# Mutating a minibinder against a flax S-protein homolog

The surface this binder covers has three main parts: a loop rich in acidic residues and prolines, a second loop bearing aromatic side chains, and a helix that mixes charges with leucines. It belongs to an S-protein homolog from Linum tenue. All structures and outcomes here are computed, and none has been measured.

Target sequence: MGKQTTTTTTTIGSSPAAVEKVVEDGPPKPTRVTITNGLTSQLTVHCKSKDDDLGTKVLPNNASFSWHFTPSVFWNTLFFCSFDWEGNTGGLKRFDIYVEKRDLLRCLDCNWLINQSGPCLYNKEAKAYDKCYSFRS

Starting binder, 85 residues: NDEKFLKKLKKLLKKFKKLVNEEVENEEEDEDKLYKIVKTARHIWDVYGKYLKEFGDKNKKIKKIFEEARKTFKKYYKKYKKKNQ

The two are predicted to dock like this:
């Protein structure tokens, strides 16, 4: 029995005013994380948290999957993923796709594009995936 | 009854005000402070939301505590935004 429900969808954008939305009146709103395959080949993704295993997803070019969760009020929420694709060298690629201290204040809709060199986060103000990272091996 | 919510919210408001009043020396500490304050605010909002769902808006003491938390956060965040423009 999982604590979260995972649904595959296509989504766009992160809010630059995420702090104001996080603390607006009413209950805390869920965070949505979306991973989009920016590779020309098929991307295999496996994401987990301490309590949840989201299962292996196989994404064709430009396909996405997403899930939503409410970041823990007691613990720092962490989702970490592995990535693989045909032609990938140097072993399985890894990235912490959601790190609460890093991400809570910057996105409620956290949209990641996966490129061969690494994941990039969508910046709604810039209208671009301009915050890019290297994979961890 | 709603006494557990009152006790929890009092404790959270005390923590919240302590965090808001902490002195910071640089931008890195100021961002860390904001994170802690936002996380504590989310906890207060979560507890208050559960209270409302179970009991409705009936306890004036609980309502006053929540309104104080809202006022405290809004004042803090307005200052934070102005400082960090």
């Amino acid at each position: 029995m999982g604590k979260q429900t995972t649904t595959t969808t296509t989504t766009i954008g992160s809010s630059p005013a995420a702090v104001e939305k996080v603390v607006e009146d009413g209950p805390p709103k869920p965070t949505r994380v979306t991973i989009t395959n920016g590779l020309t080949s098929q991307l295999t993704v496996h994401c987990k948290s301490k309590d949840d295993d989201l299962g292996t997803k196989v994404l064709p070019n430009n396909a996405s999957f997403s899930w939503h969760f409410t970041p823990s009020v007691f613990w720092n929420t962490l989702f970490f993923c592995s990535f693989d694709w045909e032609g990938n060298t140097g072993g399985l690629k890894r990235f912490d796709i959601y790190v609460e201290k890093r991400d809570l204040l910057r996105c409620l809709d956290c949209n990641w594009l996966i490129n061969q060199s690494g994941p990039c986060l969508y910046n709604k103000e810039a209208k671009a995936y301009d915050k890019c990272y290297s994979f961890r091996s | 009854n709603d006494e557990k919510f009152l006790k929890k919210l009092k404790k959270l408001l005390k923590k919240f005000k302590k965090l808001v009043n902490e002195e910071v020396e640089n931008e890195e500490e100021d961002e860390d402070k904001l994170y802690k304050i936002v996380k504590t605010a989310r906890h207060i909002w979560d507890v208050y939301g559960k209270y409302l769902k179970e009991f409705g808006d009936k306890n004036k003491k609980i309502k006053k505590i929540f309104e104080e938390a809202r006022k405290t956060f809004k004042k803090y965040y307005k200052k934070y935004k102005k400082k960090n423009q």

Each variant is built on, and compared with, the parent sequence, meaning the best design so far. Mutations are always in the binder, and the residues they contact are the target's.

## 1. Y35->F and V38->Y

Problem: On binder helix 2, Y35 hydrogen-bonds to target N76 and E100 and lies against E100, K101 and L104, while V38 touches V23 and L105. What do Y35->F and V38->Y do?

Solution: The variant is a poorer predicted binder, with no reliable placement on the target. Losing the hydroxyl at 35 or crowding position 38 could each be responsible.

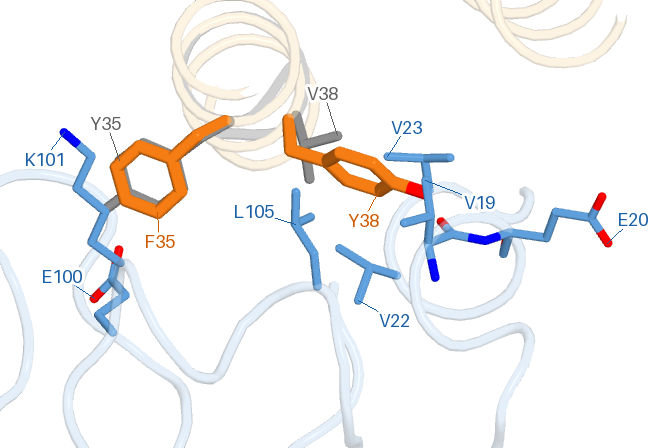
Y35->F and V38->Y near target V23, E100, K101 and L105, with old side chains gray, new ones orange and target residues blue. Throughout, dashed lines are the polar contacts of just the one model drawn; the text follows the consensus of the predictions, so the two can differ.

## 2. K39->R and R42->E

Problem: K39, also on helix 2, forms a salt bridge with target E100 and hydrogen-bonds to N76 and the backbone of S72 and W75. R42 touches V22, P28, P71 and L104 and bonds to the P71 backbone. How do K39->R and R42->E fare?

Solution: They give a poorer predicted binder that docks uncertainly. Arginine may fit lysine's polar site badly, or glutamate may fail to replace R42's contacts.

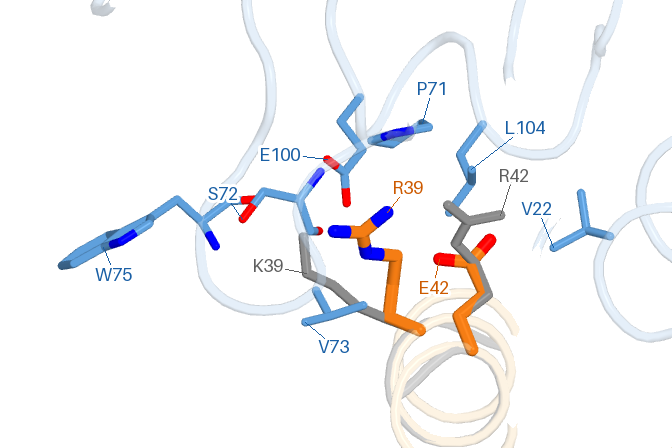
K39->R and R42->E beside target P71, S72, W75 and E100.

## 3. K39->L and W45->M

Problem: K39 holds that polar network, and W45, further along helix 2, rests on target G26 and P28. What follows from K39->L and W45->M?

Solution: A poorer predicted binder results, without a trustworthy pose. Leucine cannot make lysine's bonds and methionine lacks tryptophan's flat face, so either may contribute.

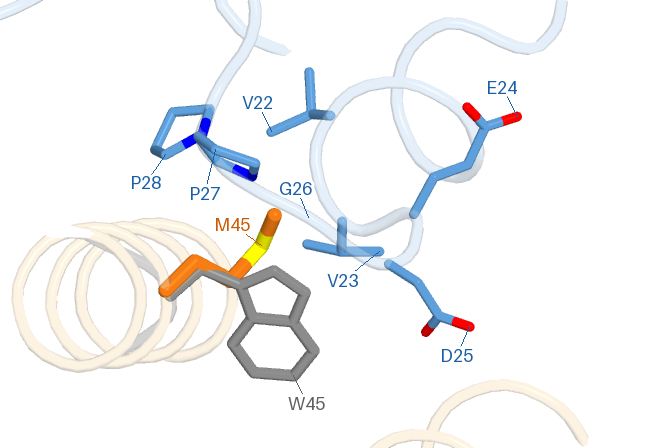
W45->M near target G26, P27 and P28.

## 4. R42->Q

Problem: R42 reaches target V22, P28, P71 and L104. What does R42->Q do alone?

Solution: This is a poorer predicted binder, and its position is uncertain. The shorter glutamine probably cannot span those contacts in this arrangement.

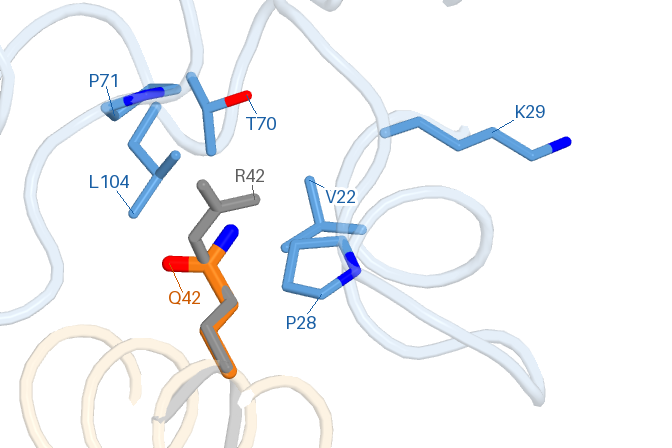
R42->Q beside target V22, P28, P71 and L104.

## 5. K39->Y and F73->W

Problem: K39 pairs with target E100, and binder F73, on helix 3, touches V23. What happens with K39->Y and F73->W?

Solution: The pair makes a poorer predicted binder with no dependable pose. Losing lysine's charge is a plausible cause, though the larger ring at 73 may also interfere.

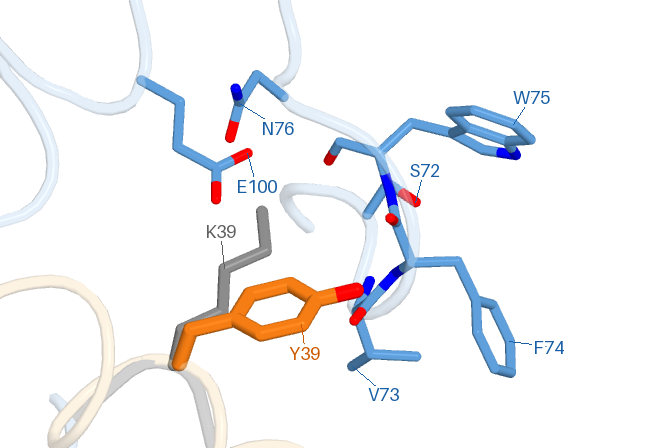
K39->Y near target S72, W75, N76 and E100.

## 6. E31->L

Problem: E31, on helix 2, has no lasting contact with the target. Does E31->L matter?

Solution: The variant is a poorer predicted binder and finds no convincing placement. The contacts do not explain why.

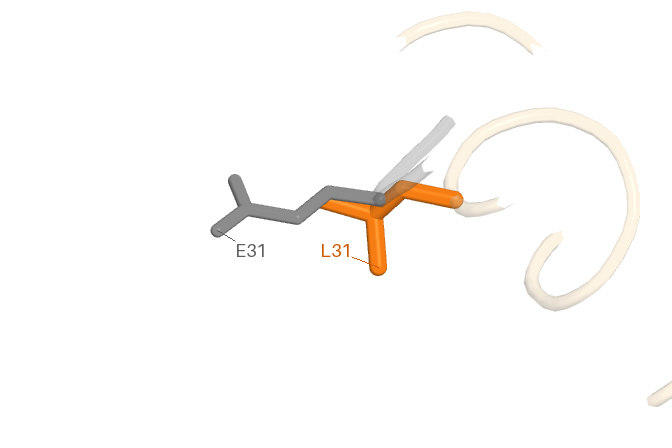
E31->L, with no target residue near enough to draw.

## 7. A41->N and R42->Q

Problem: A41, on helix 2, touches target V23, and R42 lies against V22, P28, P71 and L104. What do A41->N and R42->Q do together?

Solution: They make a far better predicted binder, which becomes the parent sequence. The pose shifts: N41 and W45 hydrogen-bond to target D25, and Q42 rests on P27 and P28. Binder F73 moves from V23 to E24, and D46 meets target V73, while Y77 leaves V19 and K81 loses its salt bridge to E20.

Since R42->Q alone did worse, N41 makes the difference here, probably by giving D25 a partner. Whether it would help without Q42 is untested.

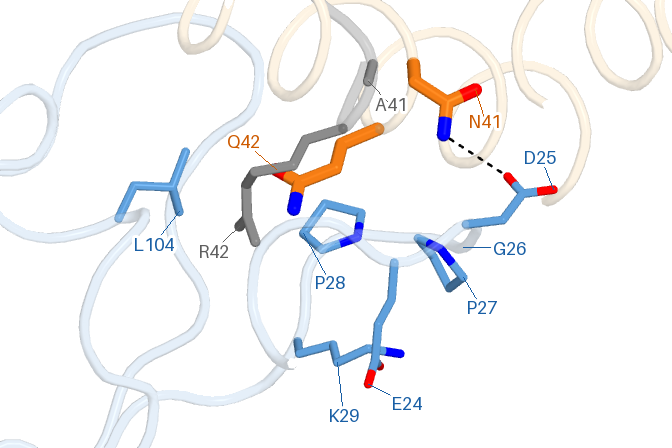
A41->N and R42->Q beside target D25, P27 and P28.

## 8. D2->N and W45->K

Problem: D2, on helix 1, makes no regular target contact. W45 now bonds to D25 and covers D25, G26 and P27. How do D2->N and W45->K compare?

Solution: The outcome is a poorer predicted binder in a shifted pose. K45 bonds to the target's E24 backbone, while the bonds from N41 to D25 and from K39 to the W75 backbone disappear. N2 still touches nothing steadily, so the missing indole ring is the likelier cause.

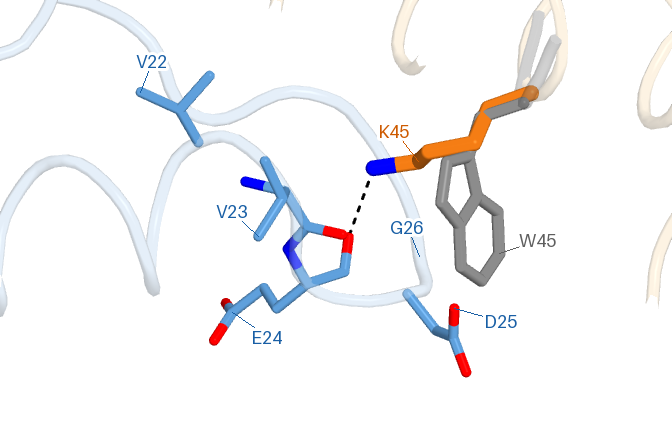
W45->K near target E24, D25 and G26.

## 9. H43->W and F73->H

Problem: H43, on helix 2, touches target V73, and binder F73 lies against E24 and D25. What changes with H43->W and F73->H?

Solution: The variant is a comparable predicted binder, so the parent sequence stays. W43 touches target V73 and F74, while H73 rests on D25 and bonds to the E24 backbone. Both sites seem to accept another ring, although opposing effects could cancel.

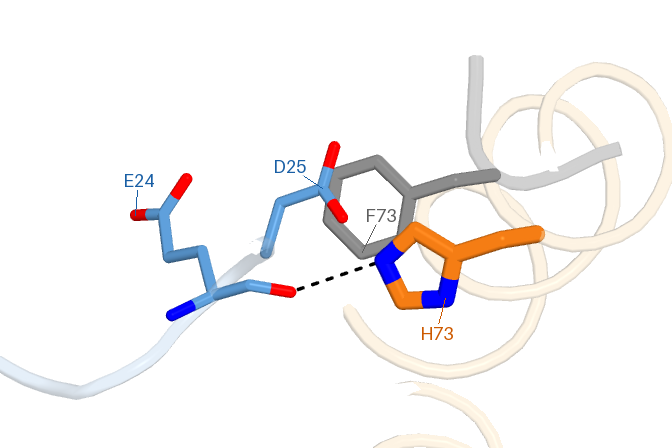
F73->H beside target E24 and D25.

## 10. Y35->F and K39->T

Problem: Y35 bonds to target N76 and E100, and K39 to E100 and the backbone of S72 and W75. What comes of Y35->F and K39->T?

Solution: This is a far poorer predicted binder, lacking any assured pose. Removing both the hydroxyl and the amine probably dismantles the network around E100.

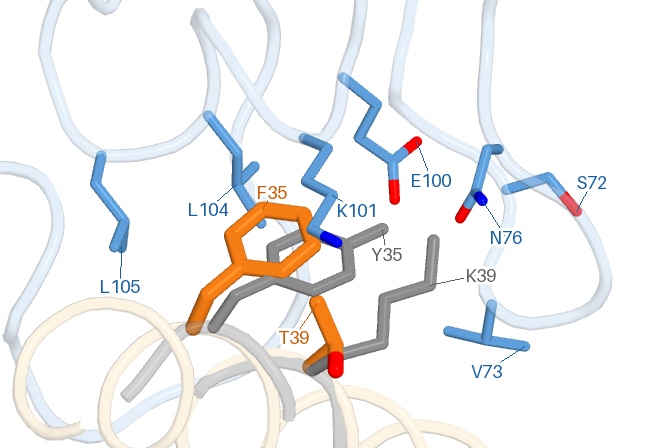
Y35->F and K39->T near target S72, N76 and E100.

## 11. F73->I

Problem: Binder F73 lies against target E24 and D25. What is the effect of F73->I?

Solution: Isoleucine gives a poorer predicted binder. It only grazes D25, suggesting that a branched side chain covers this loop less well than a flat ring.

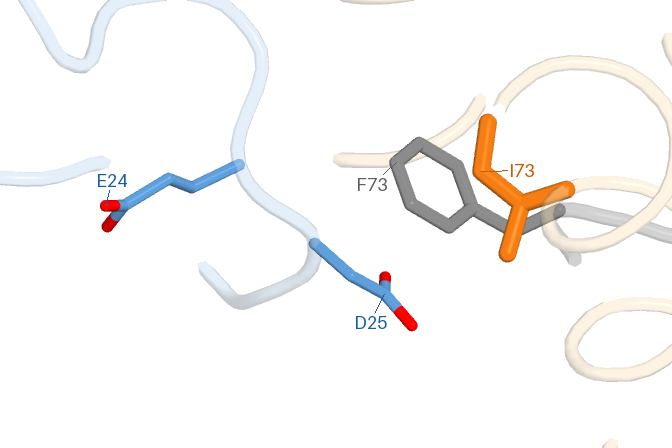
F73->I beside target E24 and D25.

## 12. F73->K

Problem: Both of binder F73's partners, E24 and D25, are acidic. How does F73->K fare?

Solution: It is a far poorer predicted binder, and no reliable pose emerges. Opposite charge apparently cannot replace ring packing, which fits the tolerance of histidine here.

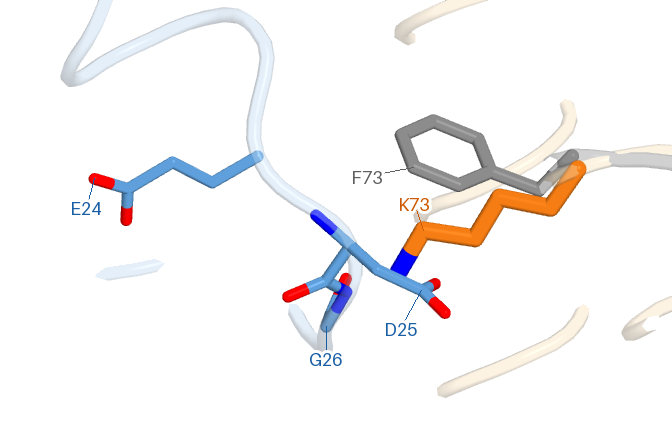
F73->K near target E24, D25 and G26.

## 13. D46->A and Y80->F

Problem: D46, on helix 2, touches target V73, and Y80, on helix 3, touches V23. What do D46->A and Y80->F bring?

Solution: The result is neither a better nor a poorer predicted binder, and is not kept. Both contacts persist, and binder F73 also reaches V23. Neither the carboxylate nor the hydroxyl appears essential.

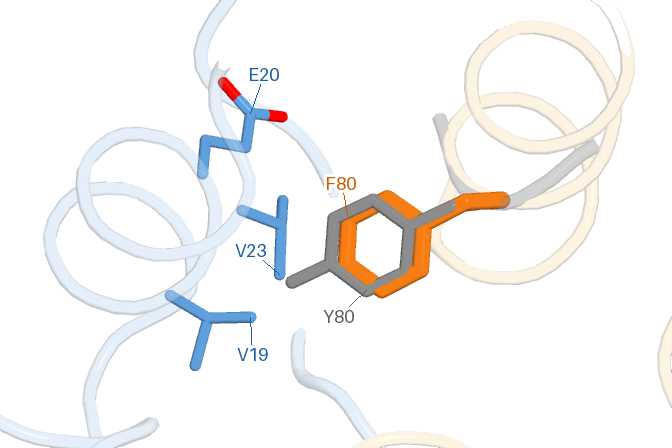
Y80->F near target V19, E20 and V23.

## 14. K79->E

Problem: K79, on helix 3, has no consistent target contact. What does reversing its charge with K79->E do?

Solution: It yields a better predicted binder and the new parent sequence. E79 also stays clear of the target, but binder R70 now meets D25 and Y80 leaves V23. The effect is presumably indirect, and the contacts do not show how it arises.

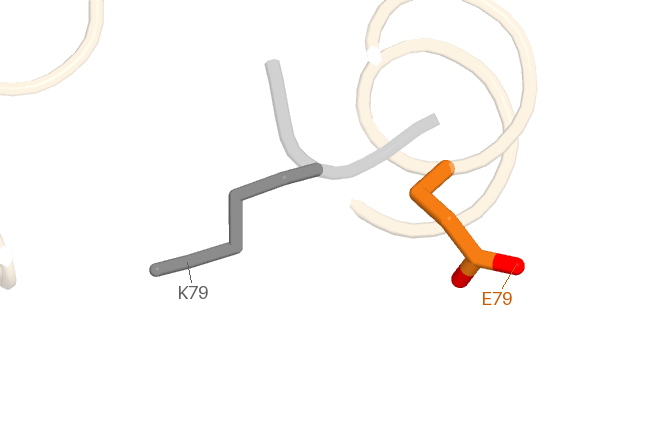
K79->E, with no target residue close enough to show.

## 15. Y35->E and N41->P

Problem: Y35 bonds to target N76 and E100, and N41 to D25. What happens with Y35->E and N41->P?

Solution: A far poorer predicted binder emerges, with its placement in doubt. Glutamate may repel E100, while proline cannot donate asparagine's hydrogen bond and may distort helix 2.

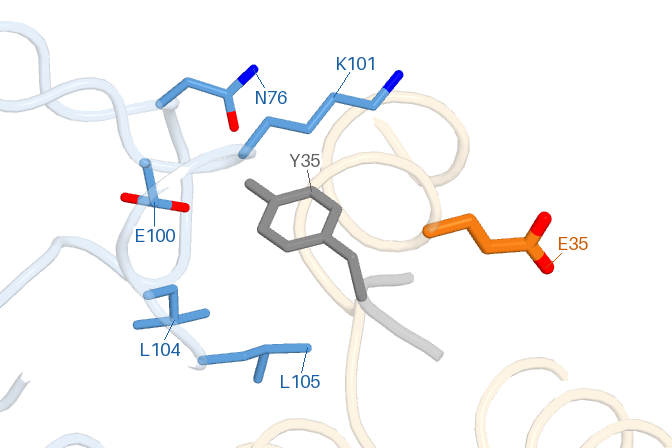
Y35->E near target N76, E100, K101 and L104.

## 16. E31->L

Problem: E31 still has no lasting target contact. What does E31->L do in the present parent sequence?

Solution: This time it is a similar predicted binder, and is not adopted. L31 touches target I12 and L105, and binder K81 regains E20, while K39 loses contact with V73. The contrast with variant 6 suggests that a mutation's effect depends on its background.

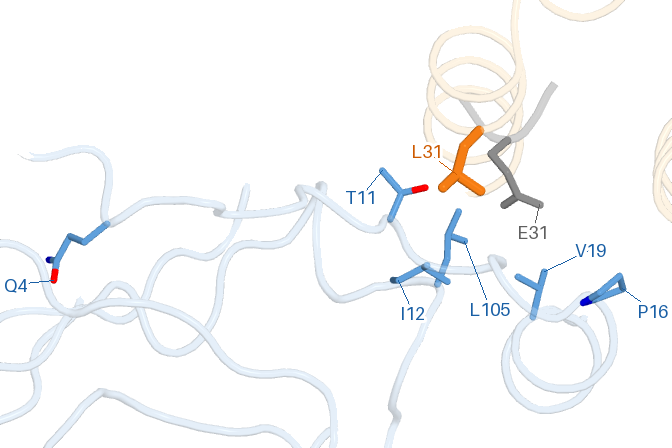
E31->L beside target I12 and L105.

## 17. R70->W

Problem: R70, on helix 3, lies against target D25 and forms a salt bridge with it. How does R70->W compare?

Solution: Tryptophan makes a far poorer predicted binder. W70 hydrogen-bonds to D25, but the salt bridge is gone and binder F73 loses E24. Charge pairing seems to matter here, and the added bulk may disturb F73.

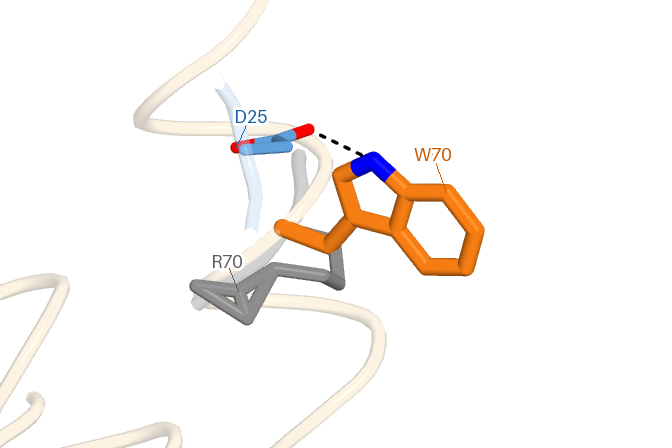
R70->W beside target D25.

## 18. D46->V and G49->L

Problem: D46 touches target V73, and G49, also on helix 2, has no regular contact. What do D46->V and G49->L do?

Solution: The variant is a better predicted binder and is kept. V46 touches target P28 as well as V73, L49 rests on P27, and K39 bonds to N76 again. Nonpolar side chains likely suit the exposed proline rings, though neither mutation is tested alone.

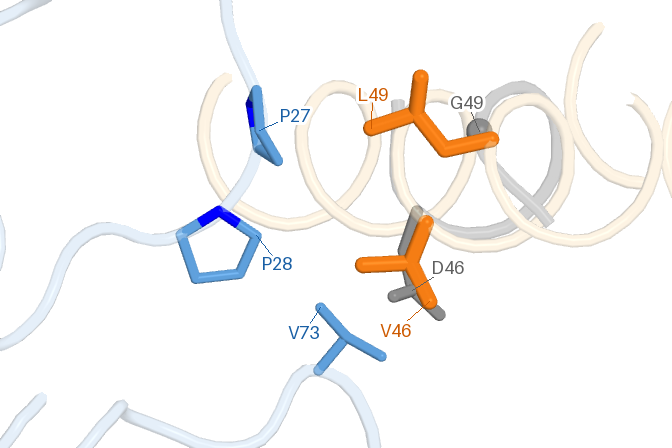
D46->V and G49->L beside target P27, P28 and V73.

## What this target wants from a binder

The best design is variant 18, which carries A41->N, R42->Q, D46->V, G49->L and K79->E. It is a far better predicted binder than the start, with a confidently modelled interface.

Final sequence: NDEKFLKKLKKLLKKFKKLVNEEVENEEEDEDKLYKIVKTNQHIWVVYLKYLKEFGDKNKKIKKIFEEARKTFKKYYKEYKKKNQ

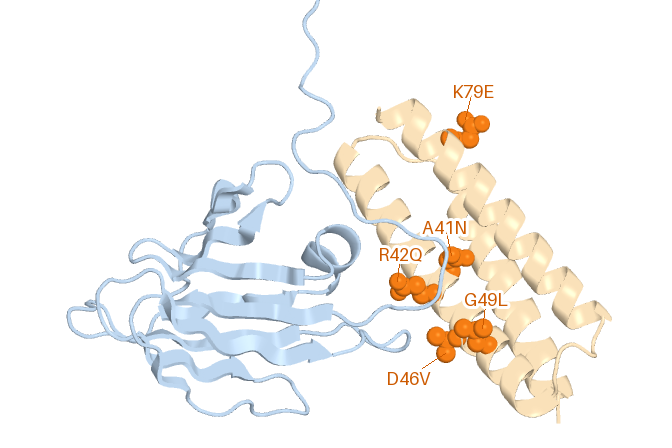
The final complex, with the target pale blue, the binder pale orange and side chains that differ from the start as orange spheres.

The predictions favor surrounding target D25 with an asparagine at binder position 41, a tryptophan at 45 and an arginine at 70, with a flat ring at 73 against E24 and D25. Beside target P27, P28 and V73, they favor nonpolar residues at 46 and 49, as a pair. Glutamine at 42 is favored in the company of N41, and glutamate at 79 helps without a direct contact.

At target E100 and N76, the predictions favor keeping binder Y35 and K39. Every variant that changes either does worse, though each also carries a second mutation. Nearby, binder D32 pairs with K101, and L34 and V38 cover L105.

The predictions weigh against stripping polar partners from D25 or E100, putting isoleucine or lysine at binder position 73, and trading the salt bridge at 70 for bulk.